The target was a bacterial metallopeptidase family protein.

Target sequence: MAEDFEEQIRAALDLVPLDLAKGLENVVVVVEDEDPGDRDIFGSFHGVPLTERSSFGPSPPATITIYQRPLEEAFADPDELRREIRITVLHELAHYFGIDESRLGELGYE

Starting antibody Fv, with heavy (HC) and light (LC) chains each numbered sequentially: VH: EVKLQESGGGLVQPGGSLKLSCATSGFTFGDYYDYWVRQTPEKRLEWVAYIPDYSSLTYYPDTVKGRFTISRDNAKNTLYLQMSRLKSEDTAMYYCARREPYTDLNYWGQGTTVTVSS VL: DIVLTQSPSSLSASLGDTITITCHASQNVDDDFSWYQQKPGNIPKLLIYKASTLYTGVPSRFSGSGSGTGFTLTISSLQPEDIATYYCQQREMGRITFGGGTKLEIK

A model of the two together, with the target as the first chain:
Amino acid sequence: MAEDFEEQIRAALDLVPLDLAKGLENVVVVVEDEDPGDRDIFGSFHGVPLTERSSFGPSPPATITIYQRPLEEAFADPDELRREIRITVLHELAHYFGIDESRLGELGYE
Amino acid sequence: EVKLQESGGGLVQPGGSLKLSCATSGFTFGDYYDYWVRQTPEKRLEWVAYIPDYSSLTYYPDTVKGRFTISRDNAKNTLYLQMSRLKSEDTAMYYCARREPYTDLNYWGQGTTVTVSS
Amino acid sequence: DIVLTQSPSSLSASLGDTITITCHASQNVDDDFSWYQQKPGNIPKLLIYKASTLYTGVPSRFSGSGSGTGFTLTISSLQPEDIATYYCQQREMGRITFGGGTKLEIK
């Protein structure tokens, strides 16, 4: 279950187009059981979006957190869970890349 | 200025159908969790539909499950509630409500009245 | 379904009083608990979320406490604008239950 969950996150990251994929070098994706501040959210983004980063010196990595418990409790069907993990990962990446959802729809929000 | 505005309420006979709309405006790009909440003539508040941020899954209490469907069209900034097989106990003021992460229902529309009467 | 038992159902108090409204949840809801105010003729407004965090713009005379199954809303130094019905609410996996409401009148 945990290994399958993380593999599905990696599969979602592999969907990022090559023109954006270099930006992932400064993104950390972590898995947590839940956010105690809001136990219903599926993911969160923390950090400076790519479009706001300084060109001088390295910026700290941005963090995308994916919350396993609320996703697995909401989506018992494995195919639905895989799809929603993908949607969650790409949605949080939209915050990092500074792109809107129409652009991400092309990445496979569908 | 953020705003939610419901429309589509009215008088309908038992067994009938009605589709409510909720226009959302002024919200920036972000994560939003959307609800329909109704207030009965007795002033009880009851949740009737929920759609999580960017999810295909929708949630309903047993009292309306199978009869009500929530949907969201992000391109139109509009939330919907499709109601079918309406009963007299569905008579209420229907609110759309929205929450951001780390809060609760912090945005409410003005409501639209649904009356189910023969 | 989680049932919220809110008490009292109505309350009459004097200006300047401190009052409490309680809400009991039928099972543990941690701190995923909120309070709403609905003034006569108006829509509900969020007062408190996460059991004790005041929402933006809410006066500090409102406070919330509790966790698990027992929750309390306290209103100190009652003002005329506090005439309203107050509702407790829990949220679990997106599913919401409201308490039955407490109608507050000021003598």

All structures and effects on binding described here were computed, and none was measured.

## Design 1

LC M93R was predicted to stabilize the complex. The methionine had rested against target E73. Arginine kept the backbone hydrogen bond to target D40, formed salt bridges with E34 and E73, and hydrogen-bonded to the R39 backbone. Pairing with these acids probably outweighed the nearby positive charge of target R69. This design became the baseline.

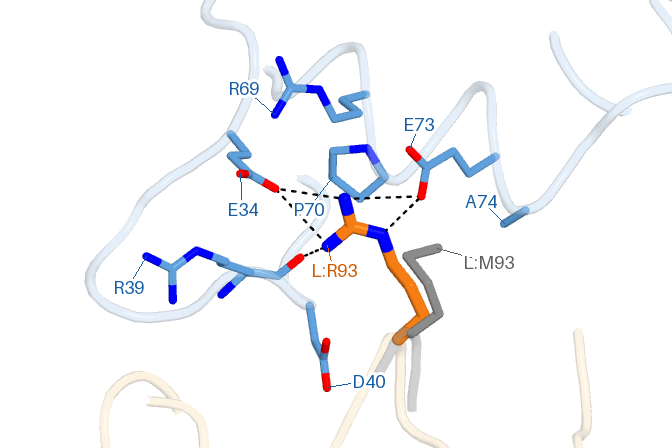
LC M93R near target E34, R39, D40 and E73, with the old side chain gray, the new one orange and target residues blue. Only one of the repeated predictions is pictured each time, with dashes for its possible hydrogen bonds; the description keeps to bonds found in a majority of the models.

## Design 2

LC E92Y with LC I96L was strongly disfavored by the calculation. LC E92 had only grazed target D40, and LC I96 had made no stable contact. The variant could not be placed reliably on the target, so contacts did not explain the loss. Both swaps were dropped.

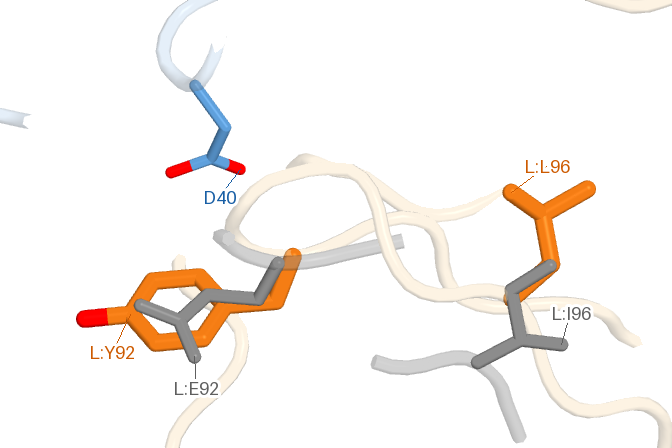
LC E92Y and LC I96L with target D40.

## Design 3

With HC Y54V and LC D31F, the modelled interface deteriorated sharply. The smaller valine lay against target F42 and I87, giving up the tyrosine's contacts with H91, E101 and Y109. LC F31 merely brushed target P36, and the salt bridges from LC positions 31 and 32 to target R39 disappeared. Either swap could have been responsible, and neither was kept.

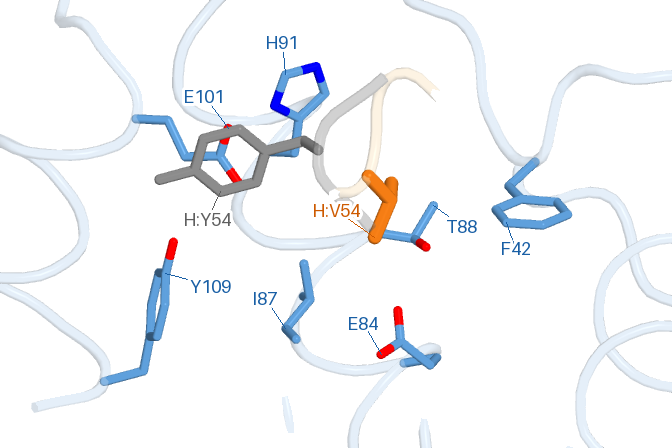
HC Y54V amid target F42, I87, H91, E101 and Y109.

## Design 4

HC P52M with LC D32F ranked better. The proline had made no lasting contact, whereas methionine reached target F42, a suitable nonpolar partner. LC F32 exchanged a salt bridge with target R39 for packing against G37 and R39, and LC D31 also lost its bridge. Added nonpolar contact may have more than compensated. Both swaps entered the baseline.

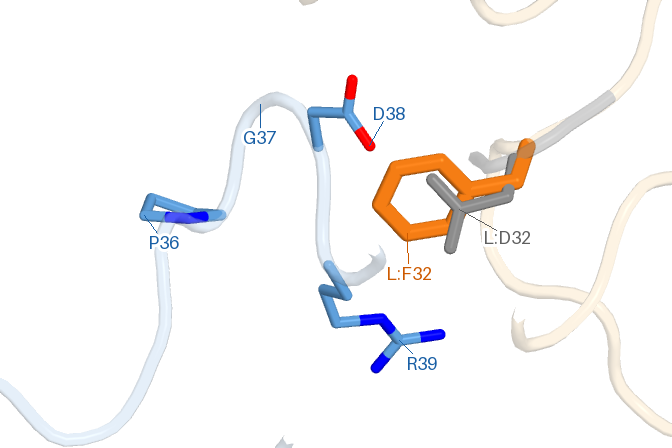
LC D32F beside target P36, G37, D38 and R39.

## Design 5

HC Y59S left the ranking essentially unchanged. The tyrosine had only skimmed target A74, and serine made no persistent contact, suggesting that the ring contributed little. The baseline was retained.

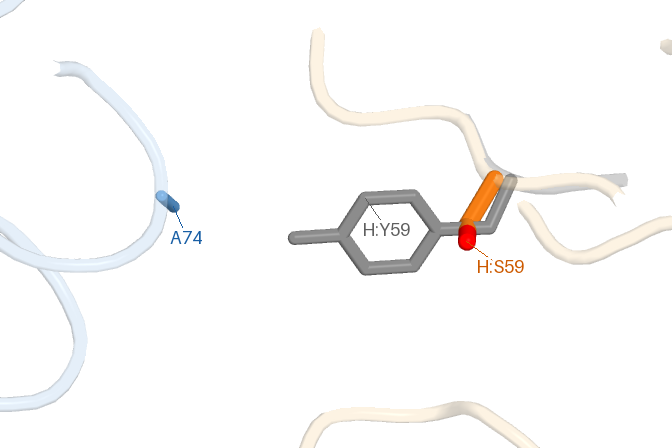
HC Y59S near target A74.

## Design 6

Combining HC S56H and LC R93W was predicted to be roughly neutral. Histidine lost the serine's hydrogen bond to target E84. Tryptophan gave up the salt bridge to target E73 but spread over R39, R69, P70 and E73, keeping the backbone bond to D40. Broader packing may have offset the lost polar interactions. Neither swap was adopted.

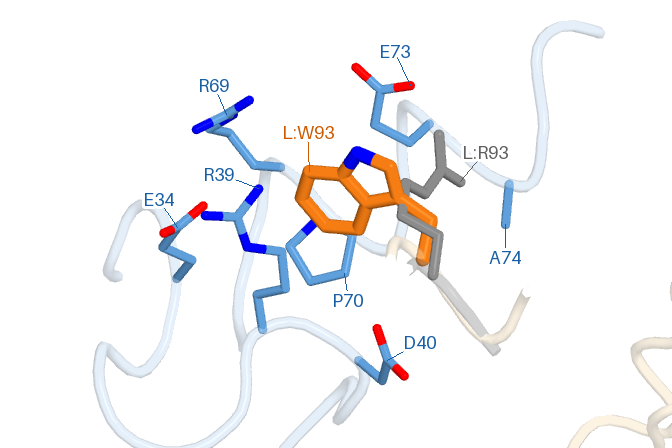
LC R93W among target R39, D40, R69, P70 and E73.

## Design 7

The calculation favored HC Y32G together with HC Y33F. HC position 32 had no consistent target contact before or after. HC F33, lacking the hydroxyl, touched target D40 as well as I41. HC P101 also settled against I41, while HC Y102 lost that contact. Removing the bulk at HC position 32 may have let the loops adjust, although the two effects were not separated. This became the new baseline.

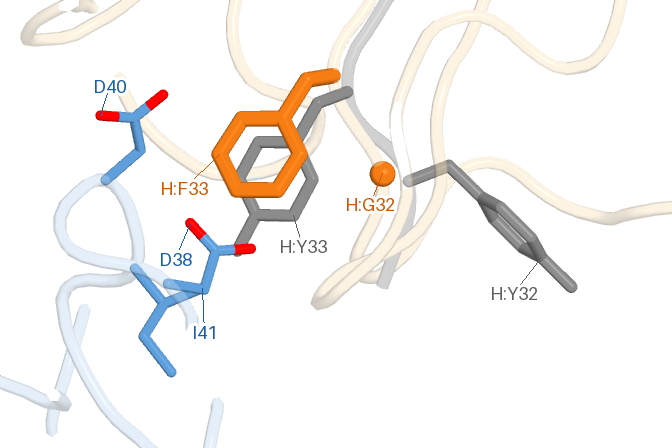
HC Y33F and HC Y32G with target D38, D40 and I41.

## Design 8

HC Y54R plus HC L57F was expected to hurt binding. Arginine gained a salt bridge to target E101 and a hydrogen bond to H91, but lost the tyrosine's packing and hydrogen bond with F42. HC F57 added target F42 to the leucine's contacts with A74 and F75. Farther away, LC R93 lost its hydrogen bonds to target R39 and D40. The gains apparently did not cover these losses, and the pair was discarded.

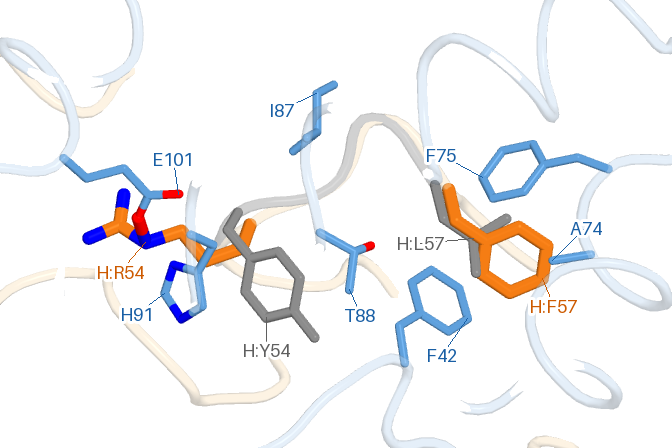
HC Y54R and HC L57F near target F42, A74, F75, H91 and E101.

## Design 9

HC R99K ranked about level with the baseline. Arginine had bridged target D38 and D40, whereas lysine paired only with D38. A positive charge beside this acidic loop seemed sufficient, but the swap was not carried forward.

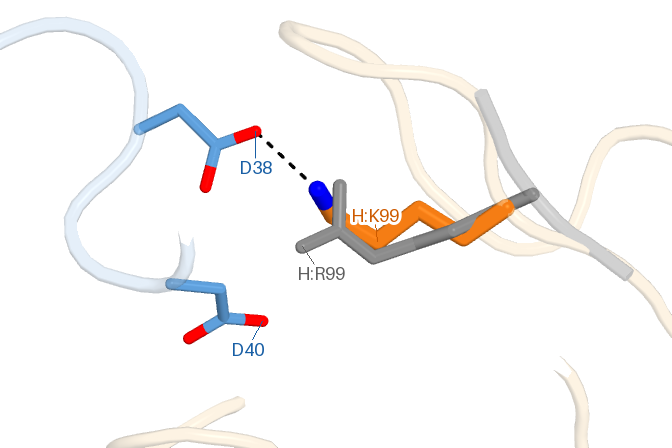
HC R99K facing target D38 and D40.

## Design 10

The reversions HC F33Y and LC F32D made little difference to the prediction. HC Y33 touched target D40 and I41 more lightly than phenylalanine had. LC D32 traded packing for a salt bridge to target R39, and LC D31 regained its own. Unless the reversions cancelled each other, the earlier gains may have owed more to HC P52M and HC Y32G. The baseline stood.

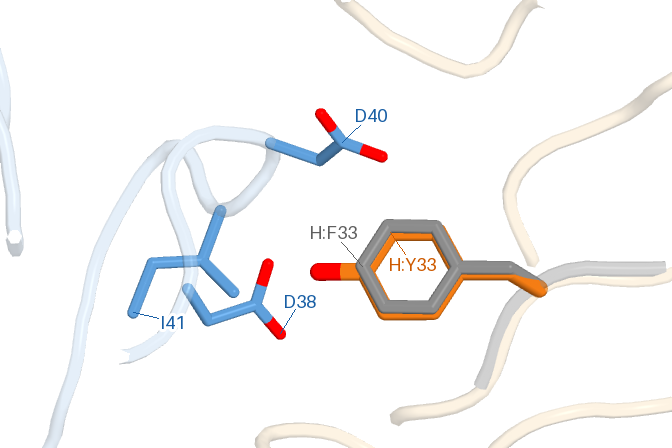
HC F33Y beside target D38, D40 and I41.

## Design 11

With HC P101A and LC F33L, the modelled interface neither improved nor deteriorated appreciably. Alanine kept only a trace of the proline's contact with target I41, and LC position 33 engaged the target in neither form. The proline contact thus appeared dispensable. Neither swap was retained.

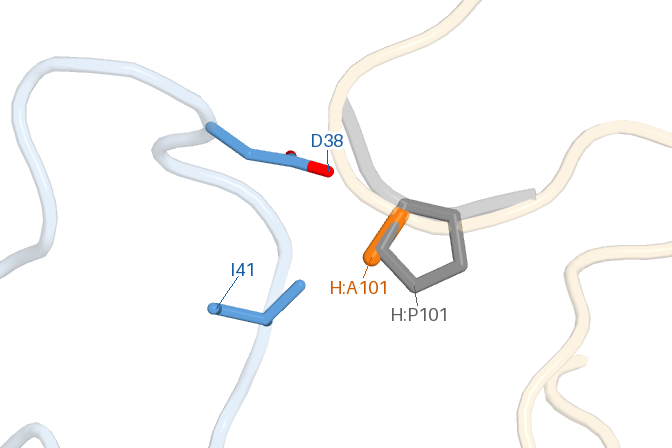
HC P101A near target D38 and I41.

## Design 12

HC Y54R with HC S56K was predicted to destabilize the complex. Arginine lay against target T88 and H91, again without the tyrosine's hold on F42. Lysine lost the serine's hydrogen bonds to target E84 and formed no salt bridge in return, while HC S55 also let go of E84 and F42. A nearby acid was evidently no guarantee that an added positive charge would pair. Both swaps were set aside.

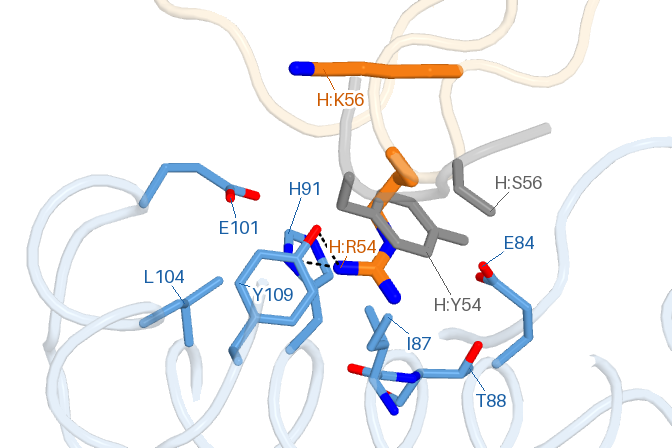
HC Y54R and HC S56K near target E84, T88, H91 and E101.

## Design 13

HC T28E with HC L57I ranked much like the baseline. Neither residue at HC position 28 engaged the target. Isoleucine preserved the leucine's contacts with target A74 and F75 and added F42, consistent with a patch that accepts either aliphatic shape. The baseline was unchanged.

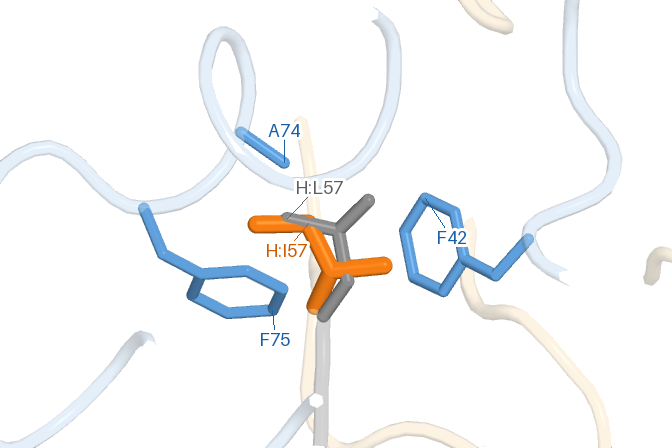
HC L57I against target F42, A74 and F75.

## Design 14

HC G30A and HC R99L together ranked worse. The backbone hydrogen bond at HC position 30 moved from target H91 to E101, and HC Y54 and S55 lost contact with target F42. Leucine could not replace the arginine's salt bridges to target D38 and D40. Since lysine had been tolerated, the missing charge was a plausible cause, though the alanine may have contributed. The swaps were not kept.

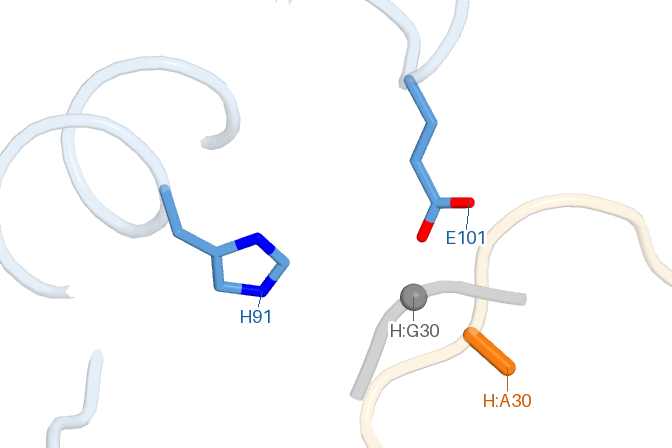
HC G30A near target H91 and E101.

## Design 15

HC L57E paired with LC F32L was expected to hurt binding substantially. Glutamate still touched target F75 but lost A74, placing a charge on a nonpolar patch. LC L32 kept contact with target R39 but lost G37. Because LC position 32 had accepted both aspartate and phenylalanine, the glutamate was the likelier cause, though it was not tested alone. The baseline remained.

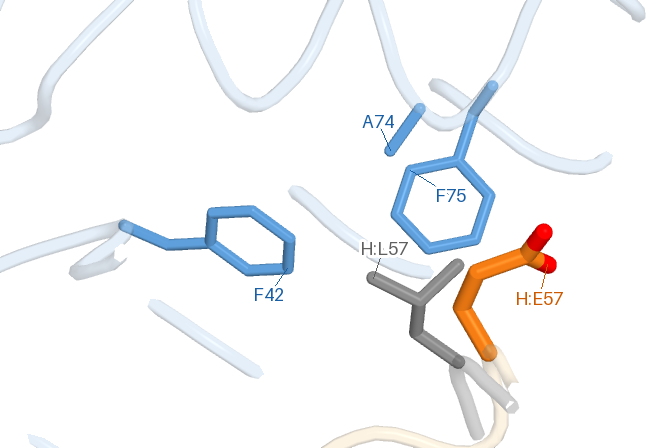
HC L57E near target F42, A74 and F75.

## Design 16

The calculation heavily disfavored HC Y59A with HC Y102D. Alanine removed only a marginal contact with target A74, as serine had done without penalty. HC Y102 had hydrogen-bonded to target D35 and covered D35, G37 and D38. Aspartate kept the backbone bond to D38 but set a negative charge beside both acids, so repulsion and lost packing probably dominated. Neither swap was carried forward.

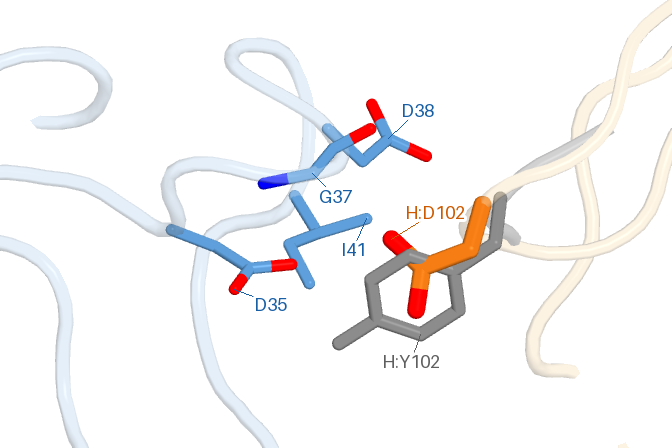
HC Y102D beside target D35, G37, D38 and I41.

## Final design and target preferences

Design 7 was the best overall, carrying HC Y32G, Y33F and P52M with LC D32F and M93R. It ranked far better than the starting antibody, and its interface was predicted with confidence.

Final sequences: VH: EVKLQESGGGLVQPGGSLKLSCATSGFTFGDGFDYWVRQTPEKRLEWVAYIMDYSSLTYYPDTVKGRFTISRDNAKNTLYLQMSRLKSEDTAMYYCARREPYTDLNYWGQGTTVTVSS VL: DIVLTQSPSSLSASLGDTITITCHASQNVDDFFSWYQQKPGNIPKLLIYKASTLYTGVPSRFSGSGSGTGFTLTISSLQPEDIATYYCQQRERGRITFGGGTKLEIK

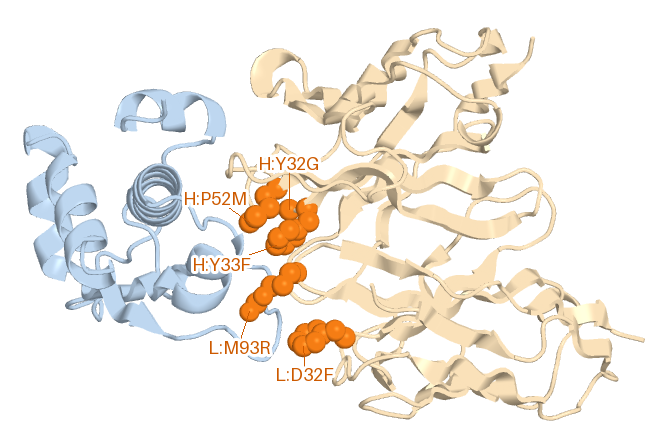
The final complex, with the target pale blue, the binder pale orange and side chains that differ from the start shown as orange spheres.

Along the target's acidic loop, the predictions favored positive and aromatic side chains. HC R99 and LC R91 paired with D38 and D40, with lysine also acceptable at HC 99, and HC Y102 covered D35, G37 and D38. At LC 93, arginine reached target E34 and E73 and gave the only gain traceable to a single swap, although tryptophan appeared tolerable. Target R39 paired with LC D30 and accommodated either phenylalanine or aspartate at LC 32.

Around target F42, A74 and F75, the predictions favored nonpolar contact from methionine at HC 52 and leucine or isoleucine at HC 57. Tyrosine at HC 54 spanned target F42 and H91, serines at HC 55 and 56 hydrogen-bonded to target E84, and HC G30 and D31 engaged H91.

The changes to avoid, all inferred from paired swaps, were acids at HC 57 or 102, loss of charge at HC 99, and valine or arginine at HC 54. The LC E92Y and I96L pair was also strongly disfavored, despite how little those positions touched the target.